# Designing a minibinder for Sigma-70 region 4

The target is Sigma-70, region 4, from Coriobacteriales.

Target sequence: METGNSYATAIDLFEATREAARDAERIRRSLARMESREGVRPQSYDAHGRSGHRADQMRATDERMDYEERVRSRQSEDYALIDLCCDVIYGSGQTGSGGVCSMLGSQYADCLWWRFCAAATWPEVAEGCGMSERWCRDAVRVACDTIDAYGLDRMRDGLGLAEG

Starting binder sequence: DKEDLLQQLQDSIEAYKKQIKAIQKIEEELKNDGDDDDDDDIEQFQNLLDTFKRQQKILKKLQKKVQKERQ

The predicted pose of the binder on its target:
Amino acid sequence: METGNSYATAIDLFEATREAARDAERIRRSLARMESREGVRPQSYDAHGRSGHRADQMRATDERMDYEERVRSRQSEDYALIDLCCDVIYGSGQTGSGGVCSMLGSQYADCLWWRFCAAATWPEVAEGCGMSERWCRDAVRVACDTIDAYGLDRMRDGLGLAEG
Amino acid sequence: DKEDLLQQLQDSIEAYKKQIKAIQKIEEELKNDGDDDDDDDIEQFQNLLDTFKRQQKILKKLQKKVQKERQ
């Protein structure tokens, strides 16, 4: 039972998502570096051969596989949180509407995505949205307040807007 | 359940009221800044304000309709 729990506020969810995005990217880079080094590393041979070194090779491979399994599991949790956040921003698709994008407009949705899902700096958010940094900070505040007032489930699914 | 729907409508109407007030405060802060470069920012918040006012009006009309049907 992992990261599917509720958060106290929208900003808590979004800040956790930003950290998850940073963590997922760190994991991606770490795995890429390991694969590059592993692909060219020659095996050490002693004069006798395979049996003694094979046990050591299997042990080192097992330790690497254990590490990779742990970090890929954490990365999967990171992506799940990012997906939840994207559903709040753009809608879950169950009603054909919903999300911050439907309720507030695409500029607000894109601002949230740049800031929290892409883990961008404020200058990068502003450039991506085509608005000032001040607008972007205020837009995030407005969006979070709206989500808090309306409810995560209603925002994500859009049912409250469509039915009233 | 019409009672649950009416409660959801009331909650949503109050949420829009709070957000309209918050957006008006942000717009006032931008106008008091006196920076002409903020005109595009002010326009975007004004557009959002207009959208929220329209959505709140729709919800109030729906609330009245549901209340009338409940008697």

Every structure and binding effect described here is inferred by computation, and none has been measured.

## Along the binder's two helices

Q: Does D41Q+Q44H+F45S, in the binder's second helix, favour or disfavour binding?

A: It is predicted to disfavour binding. The variant gives up a negative charge and a large hydrophobic ring, but neither it nor the starting design has a reliable placement on the target, so contacts cannot explain the decline. The starting design remains the current lead.

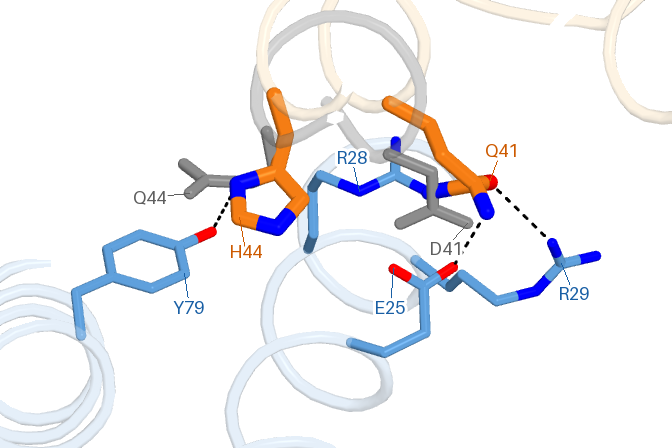
Q44H and D41Q with target E25, R28, R29 and Y79, the old binder overlaid on the new pose; in close-ups, old side chains are gray, new ones orange and target residues blue. Only one of the repeated predictions is pictured each time, with dashes for its possible hydrogen bonds; the text counts only contacts that most of the models share.

Q: Does L30Y+D40W+F45V weaken or strengthen the binder's grip?

A: It weakens the predicted grip. Each helix gains an aromatic side chain while position 45 loses one, and the binding position stays uncertain. The changes are dropped.

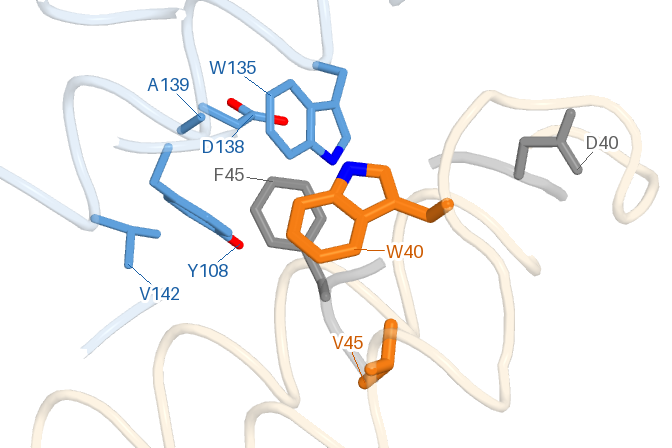
F45V and D40W with target Y108, W135, D138, A139 and V142.

Q: If S12A were made in the first helix, would the binder lose grip?

A: Yes, its grip is expected to loosen. Alanine suits a helix but lacks serine's hydrogen-bonding hydroxyl. Without a dependable pose, we cannot tell whether that is the cause. S12 stays.

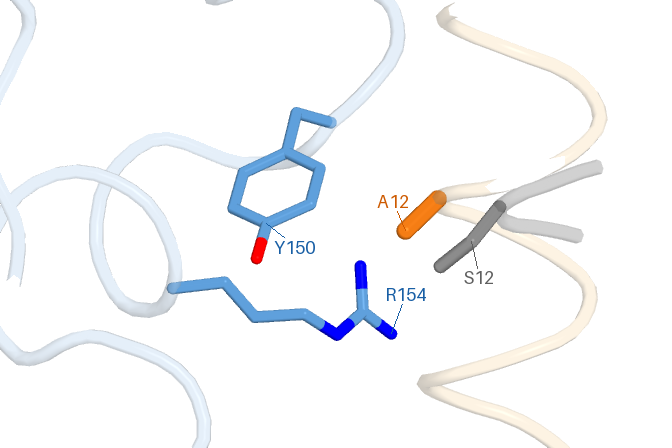
S12A with target Y150 and R154.

Q: Is binding favoured or disfavoured by Q19K+D41M, one change in each helix?

A: It is disfavoured in the prediction. Both changes make the binder's net charge more positive, but the complex remains too uncertain to assign either a partner. Neither is kept.

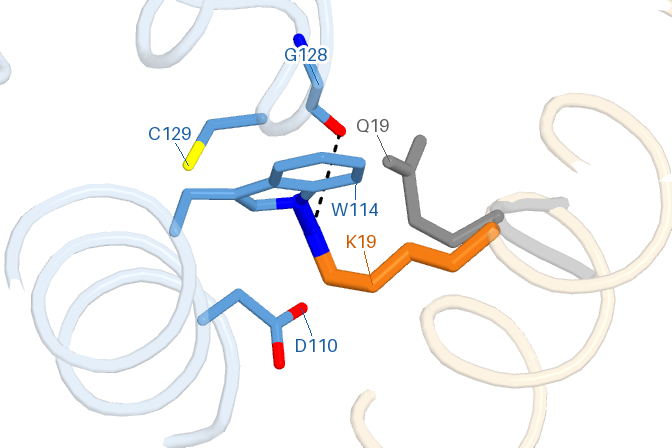
Q19K with target D110, W114, G128 and C129, the old binder overlaid on the new pose.

Q: Is the grip weaker or stronger with D41N+L59Y, both in the second helix?

A: It is computed to be weaker. An acid becomes an amide and a leucine becomes a larger aromatic, again with no trustworthy contacts to explain the result. The starting design is still the current lead.

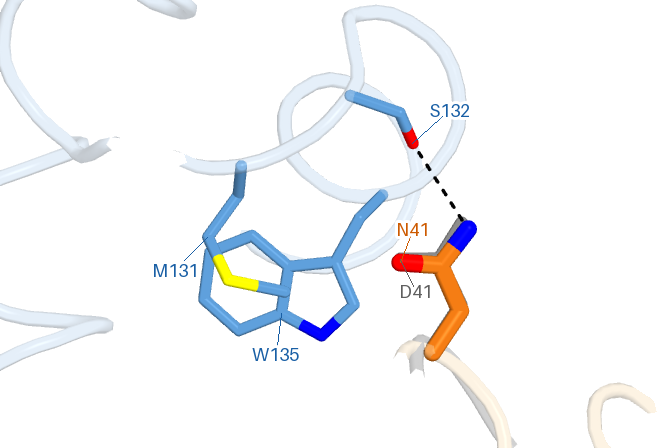
D41N with target M131, S132 and W135.

Q: Would Q19A+I23V+I26V+Q44S cost the binder grip?

A: No, its predicted grip tightens, and a credible pose appears where there was none. In the binder's first helix, A19 rests against target T146, V23 against target V142, and V26 against target D138 and V142. In the second, S44 hydrogen-bonds to target W135.

Every change shortens a side chain, which may let the helices lie closer to the target, though no single change can take the credit. This variant becomes the current lead.

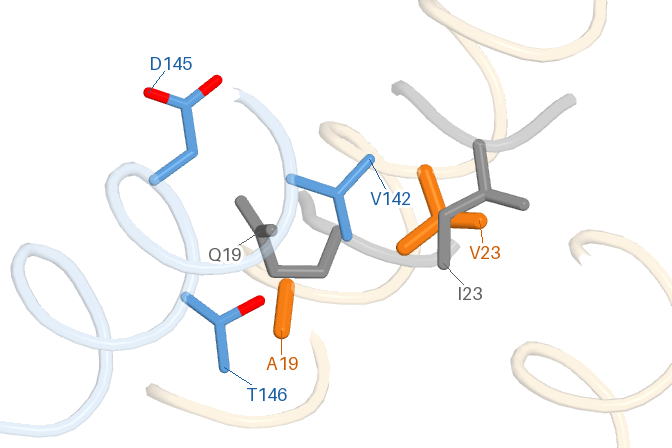
Q19A and I23V with target V142, D145 and T146.

## The middle of the binding face

Q: Does K18I+A22Y+F52L favour or disfavour binding?

A: It strongly favours binding in the model. In the first helix, I18 lies against target A149 as the lysine did, but without a charge, which plausibly suits that small nonpolar partner. Y22 leans on target D145, which alanine only grazed. In the second helix, L52 keeps phenylalanine's contact with target M103 but loses target L104.

Elsewhere, binder S44 gains a hydrogen bond to target Q107, a backbone hydrogen bond with target Y108 and packing against target W135, while binder D38 loses its salt bridge to target R134. The gain belongs to the changes as a group, and all pass into the current lead.

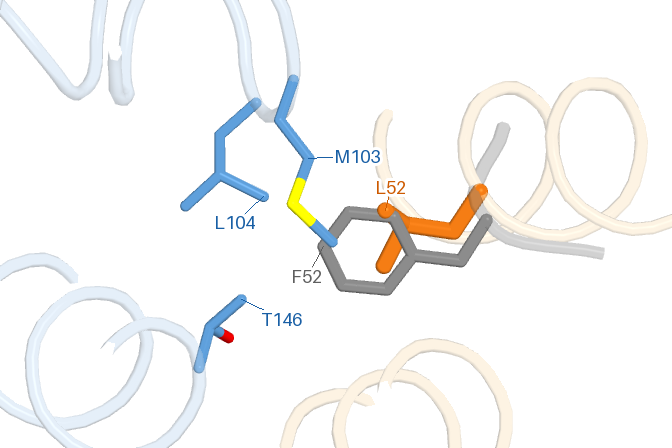
F52L with target M103, L104 and T146.

## The second helix and the start of the first

Q: Does F45V+Q55N weaken or strengthen the grip?

A: It greatly weakens the predicted grip, and the pose becomes unreliable. Binder F45 had been nestled against target Y108, W135, D138 and A139, whereas binder Q55 only brushed target S102 and M103. Valine probably cannot fill the ring's place, although this pairing does not isolate it. The current lead stands.

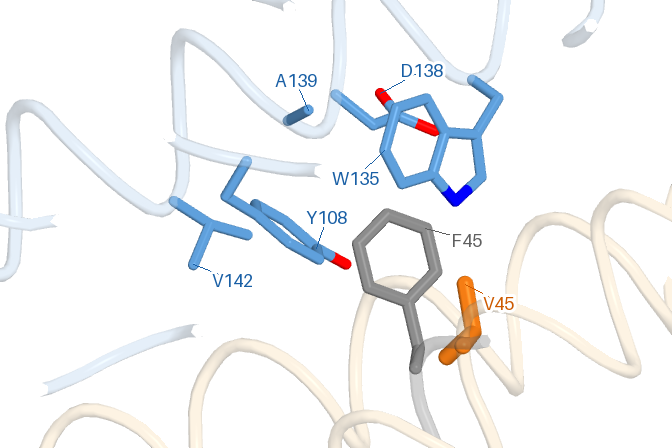
F45V with target Y108, W135, D138, A139 and V142.

Q: With Q8M+Q55F, would the binder lose grip?

A: Yes, its modelled grip loosens sharply, and it no longer has a dependable placement. Binder Q8 had rested on target L159, and Q55 had been at the fringe of target S102 and M103. Both replacements are more hydrophobic, yet the old contacts do not reveal which does the harm. Both are discarded.

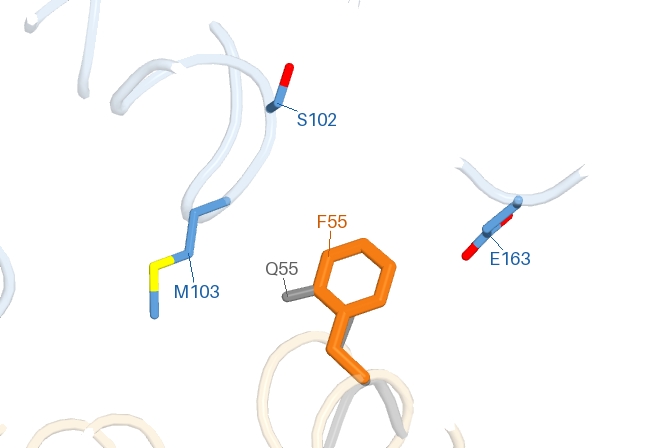
Q55F with target S102, M103 and E163.

## The far end of the first helix

Q: Does E29K favour or disfavour binding?

A: It is predicted to disfavour binding heavily. Binder E29 forms a salt bridge with target R141, while K29 merely skims target R134. Binder D38 regains its bridge to target R134, and binder S44 loses the backbone hydrogen bond with target Y108.

The likely cause is that the charge reversal removes an attraction and brings a positive side chain to a patch of arginines. E29 is retained.

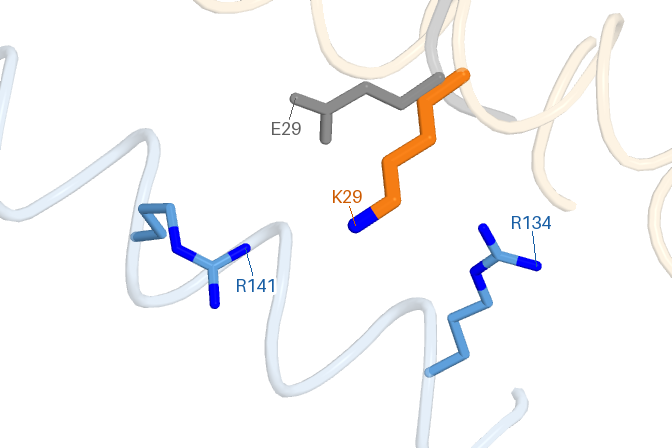
E29K with target R134 and R141.

## Central positions on both helices

Q: Does L52F, which restores the original residue, weaken or strengthen the grip?

A: Neither, as the predicted grip is essentially unchanged. Leucine touches target M103, and phenylalanine reaches target L104 as well. Meanwhile, binder V23 loses contact with target V142, and binder S44 loses its hydrogen bonds with target Q107 and Y108.

Either hydrophobic residue seems to serve, which suggests that the earlier large gain came mainly from K18I, A22Y or both. The current lead keeps L52.

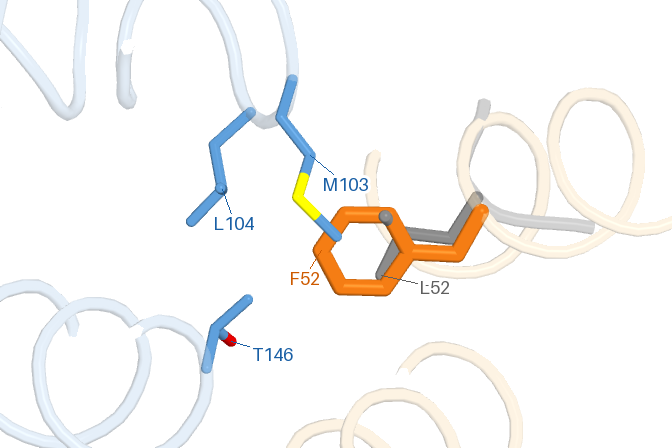
L52F with target M103, L104 and T146.

Q: If Y22S were made, would the binder lose grip?

A: No, its grip is expected to tighten. Tyrosine only lay against target D145, whereas serine hydrogen-bonds to it and touches both it and target V142. A hydroxyl on a short side chain appears better placed for this carboxylate than one at the end of a ring.

The surroundings adjust too. Binder L52 shifts from target M103 to L104, binder E29 comes near the like charge of target D138, and binder S44 loses its packing on target W135 and the backbone hydrogen bond with target Y108. S22 joins the current lead.

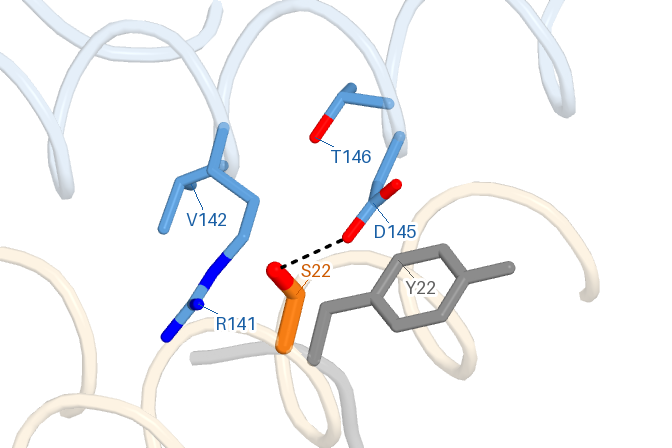
Y22S with target R141, V142, D145 and T146.

Q: Is binding favoured or disfavoured by D41N+L52F?

A: It is favoured in the prediction. Binder N41 hydrogen-bonds to target S132 and sits against target W135, just as aspartate did. Binder F52 covers target M103 as well as L104, while binder D11 loses a salt bridge to target R154.

A neutral amide may be more comfortable than a charge beside tryptophan, but the pair cannot be separated here. Context matters, since L52F alone made no clear difference earlier and D41N was part of a poorer variant of the starting design. Both enter the current lead.

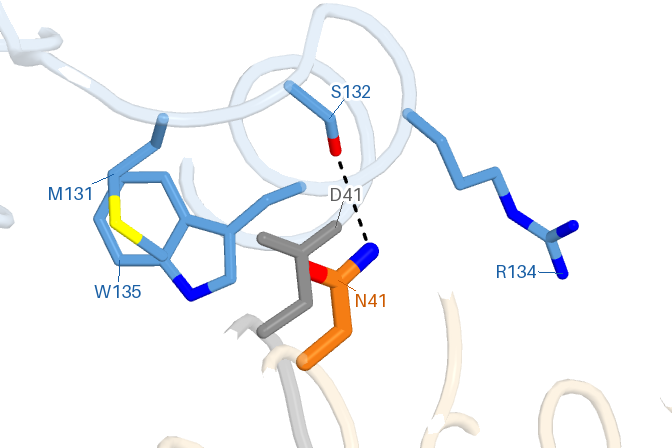
D41N with target M131, S132, R134 and W135.

## Toward the edges of the interface

Q: Is the grip weaker or stronger with S12W+A15L+E29Y, all in the first helix?

A: It is computed to be far weaker, with no reliable pose left. Binder S12 had hydrogen-bonded to target R154, A15 had fitted against target A149 and Y150, and E29 had bridged to target R141 despite the nearby D138. Added bulk and the lost negative charge are both plausible causes. None of these changes is kept.

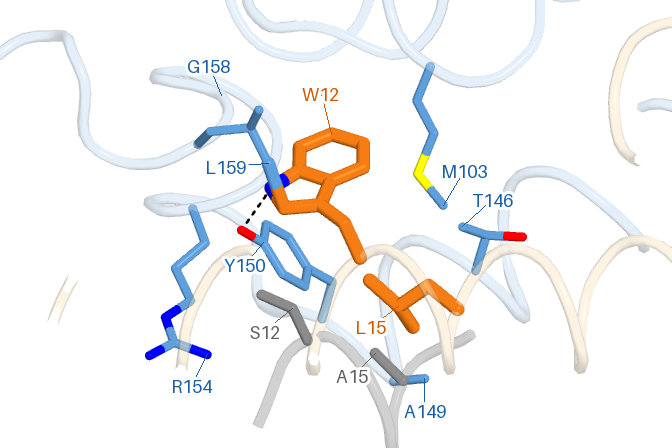
S12W and A15L with target M103, T146, A149, Y150, R154, G158 and L159.

Q: Would T51K+Q55T, in the second helix, cost the binder grip?

A: No, its predicted grip stays about the same. Binder T51 hardly reaches target M103, while K51 hydrogen-bonds to the backbone of target S102 and M103. Position 55 has no lasting contact with either side chain. Exposed hydrogen bonds compete with water, which may be why these add little. The current lead is unchanged.

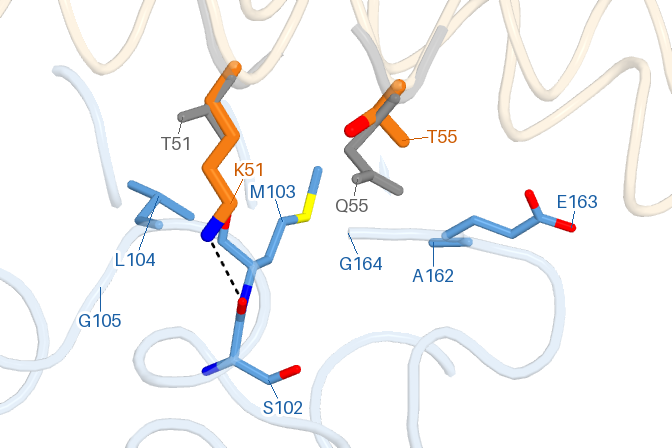
T51K and Q55T with target S102, M103, L104, G105, A162, E163 and G164.

Q: Does A15L+N41I favour or disfavour binding?

A: It strongly disfavours binding in the model. Binder L15 keeps alanine's contact with target Y150 but trades target A149 for M103. Binder I41 lies against target R134 and W135, without asparagine's hydrogen bond to target S132. Binder A19 comes off target T146, and the gain of target V142 by binder F45 and the separation of binder E29 from target D138 do not compensate.

Leucine may wedge the first helix outward, consistent with A15L appearing in both this and an earlier steep decline, but the lost hydrogen bond could matter too. A15 and N41 stay.

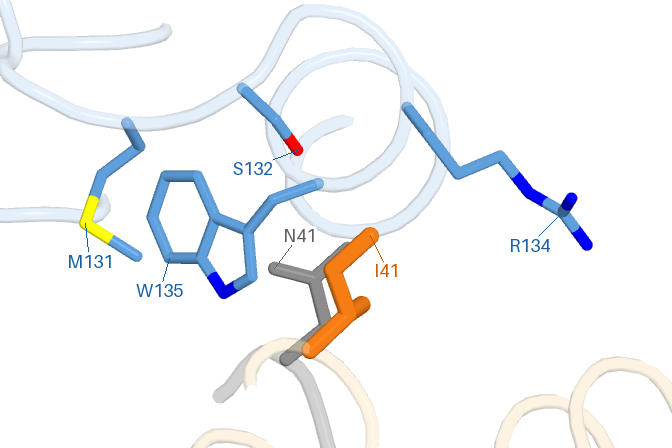
N41I with target M131, S132, R134 and W135.

Q: Does S12L weaken or strengthen the grip?

A: Neither, with the predicted grip much as before. Serine's hydrogen bond to target R154 gives way to leucine's packing against target Y150 and L159, apparently an even trade. Alanine, which fared worse in the starting design, has neither the hydroxyl nor the reach. The current lead keeps S12.

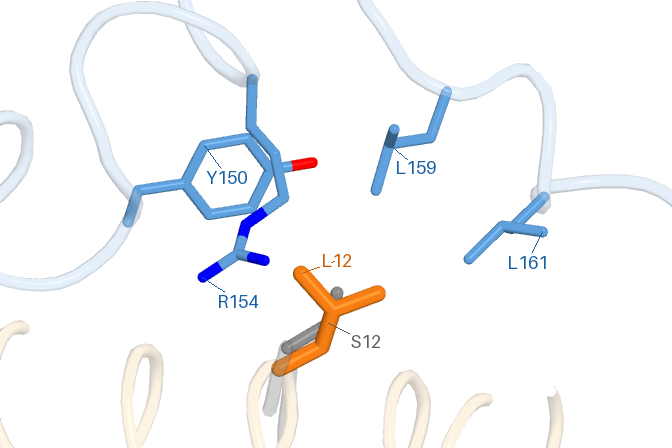
S12L with target Y150, R154, L159 and L161.

## The whole interface

The best design carries K18I+Q19A+A22S+I23V+I26V+D41N+Q44S, with position 52 back at phenylalanine. It is predicted to bind far better than the starting design, and its modelled pose is well defined.

Final binder sequence: DKEDLLQQLQDSIEAYKIAIKSVQKVEEELKNDGDDDDDDNIESFQNLLDTFKRQQKILKKLQKKVQKERQ

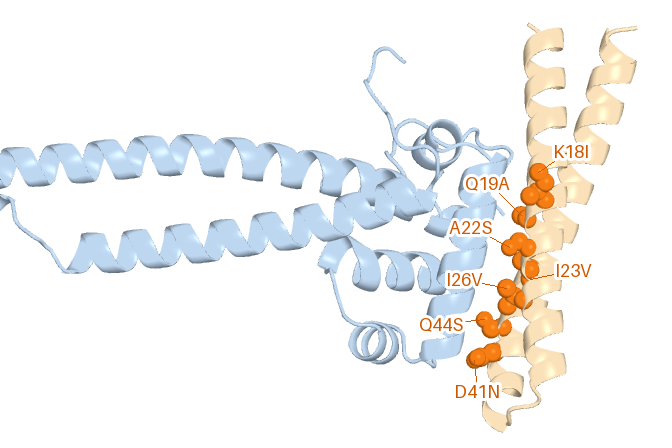
The final complex, with the target pale blue, the binder pale orange and side chains that differ from the start as orange spheres.

Along the binder's first helix, the predictions favor compact side chains facing the target's helix from D138 to Y150: alanine at 15 and 19, valine at 23 and 26, and a serine at 22 that hydrogen-bonds to target D145. Nonpolar I18 rests on target A149, and position 12 accepts serine or leucine. At the far end they favor acidic residues, with binder E29 paired to target R141. Binder D33 likewise pairs with target R134, though it was never varied.

On the second helix, they favor the ring of F45 against target Y108 and W135, and phenylalanine or leucine at 52 beside target M103 and L104. Small, neutral polar residues suit the edge, with binder N41 hydrogen-bonding to target S132 and binder S44 to target W135. Binder L9, Y16, L30, L48 and L59 add packing, but none was tested alone.

The clearest thing to avoid is a positive charge at binder position 29. From combined changes, the predictions also argue against enlarging A15, shrinking F45, replacing N41 with a hydrophobic residue, or making positions 8 and 55 hydrophobic together.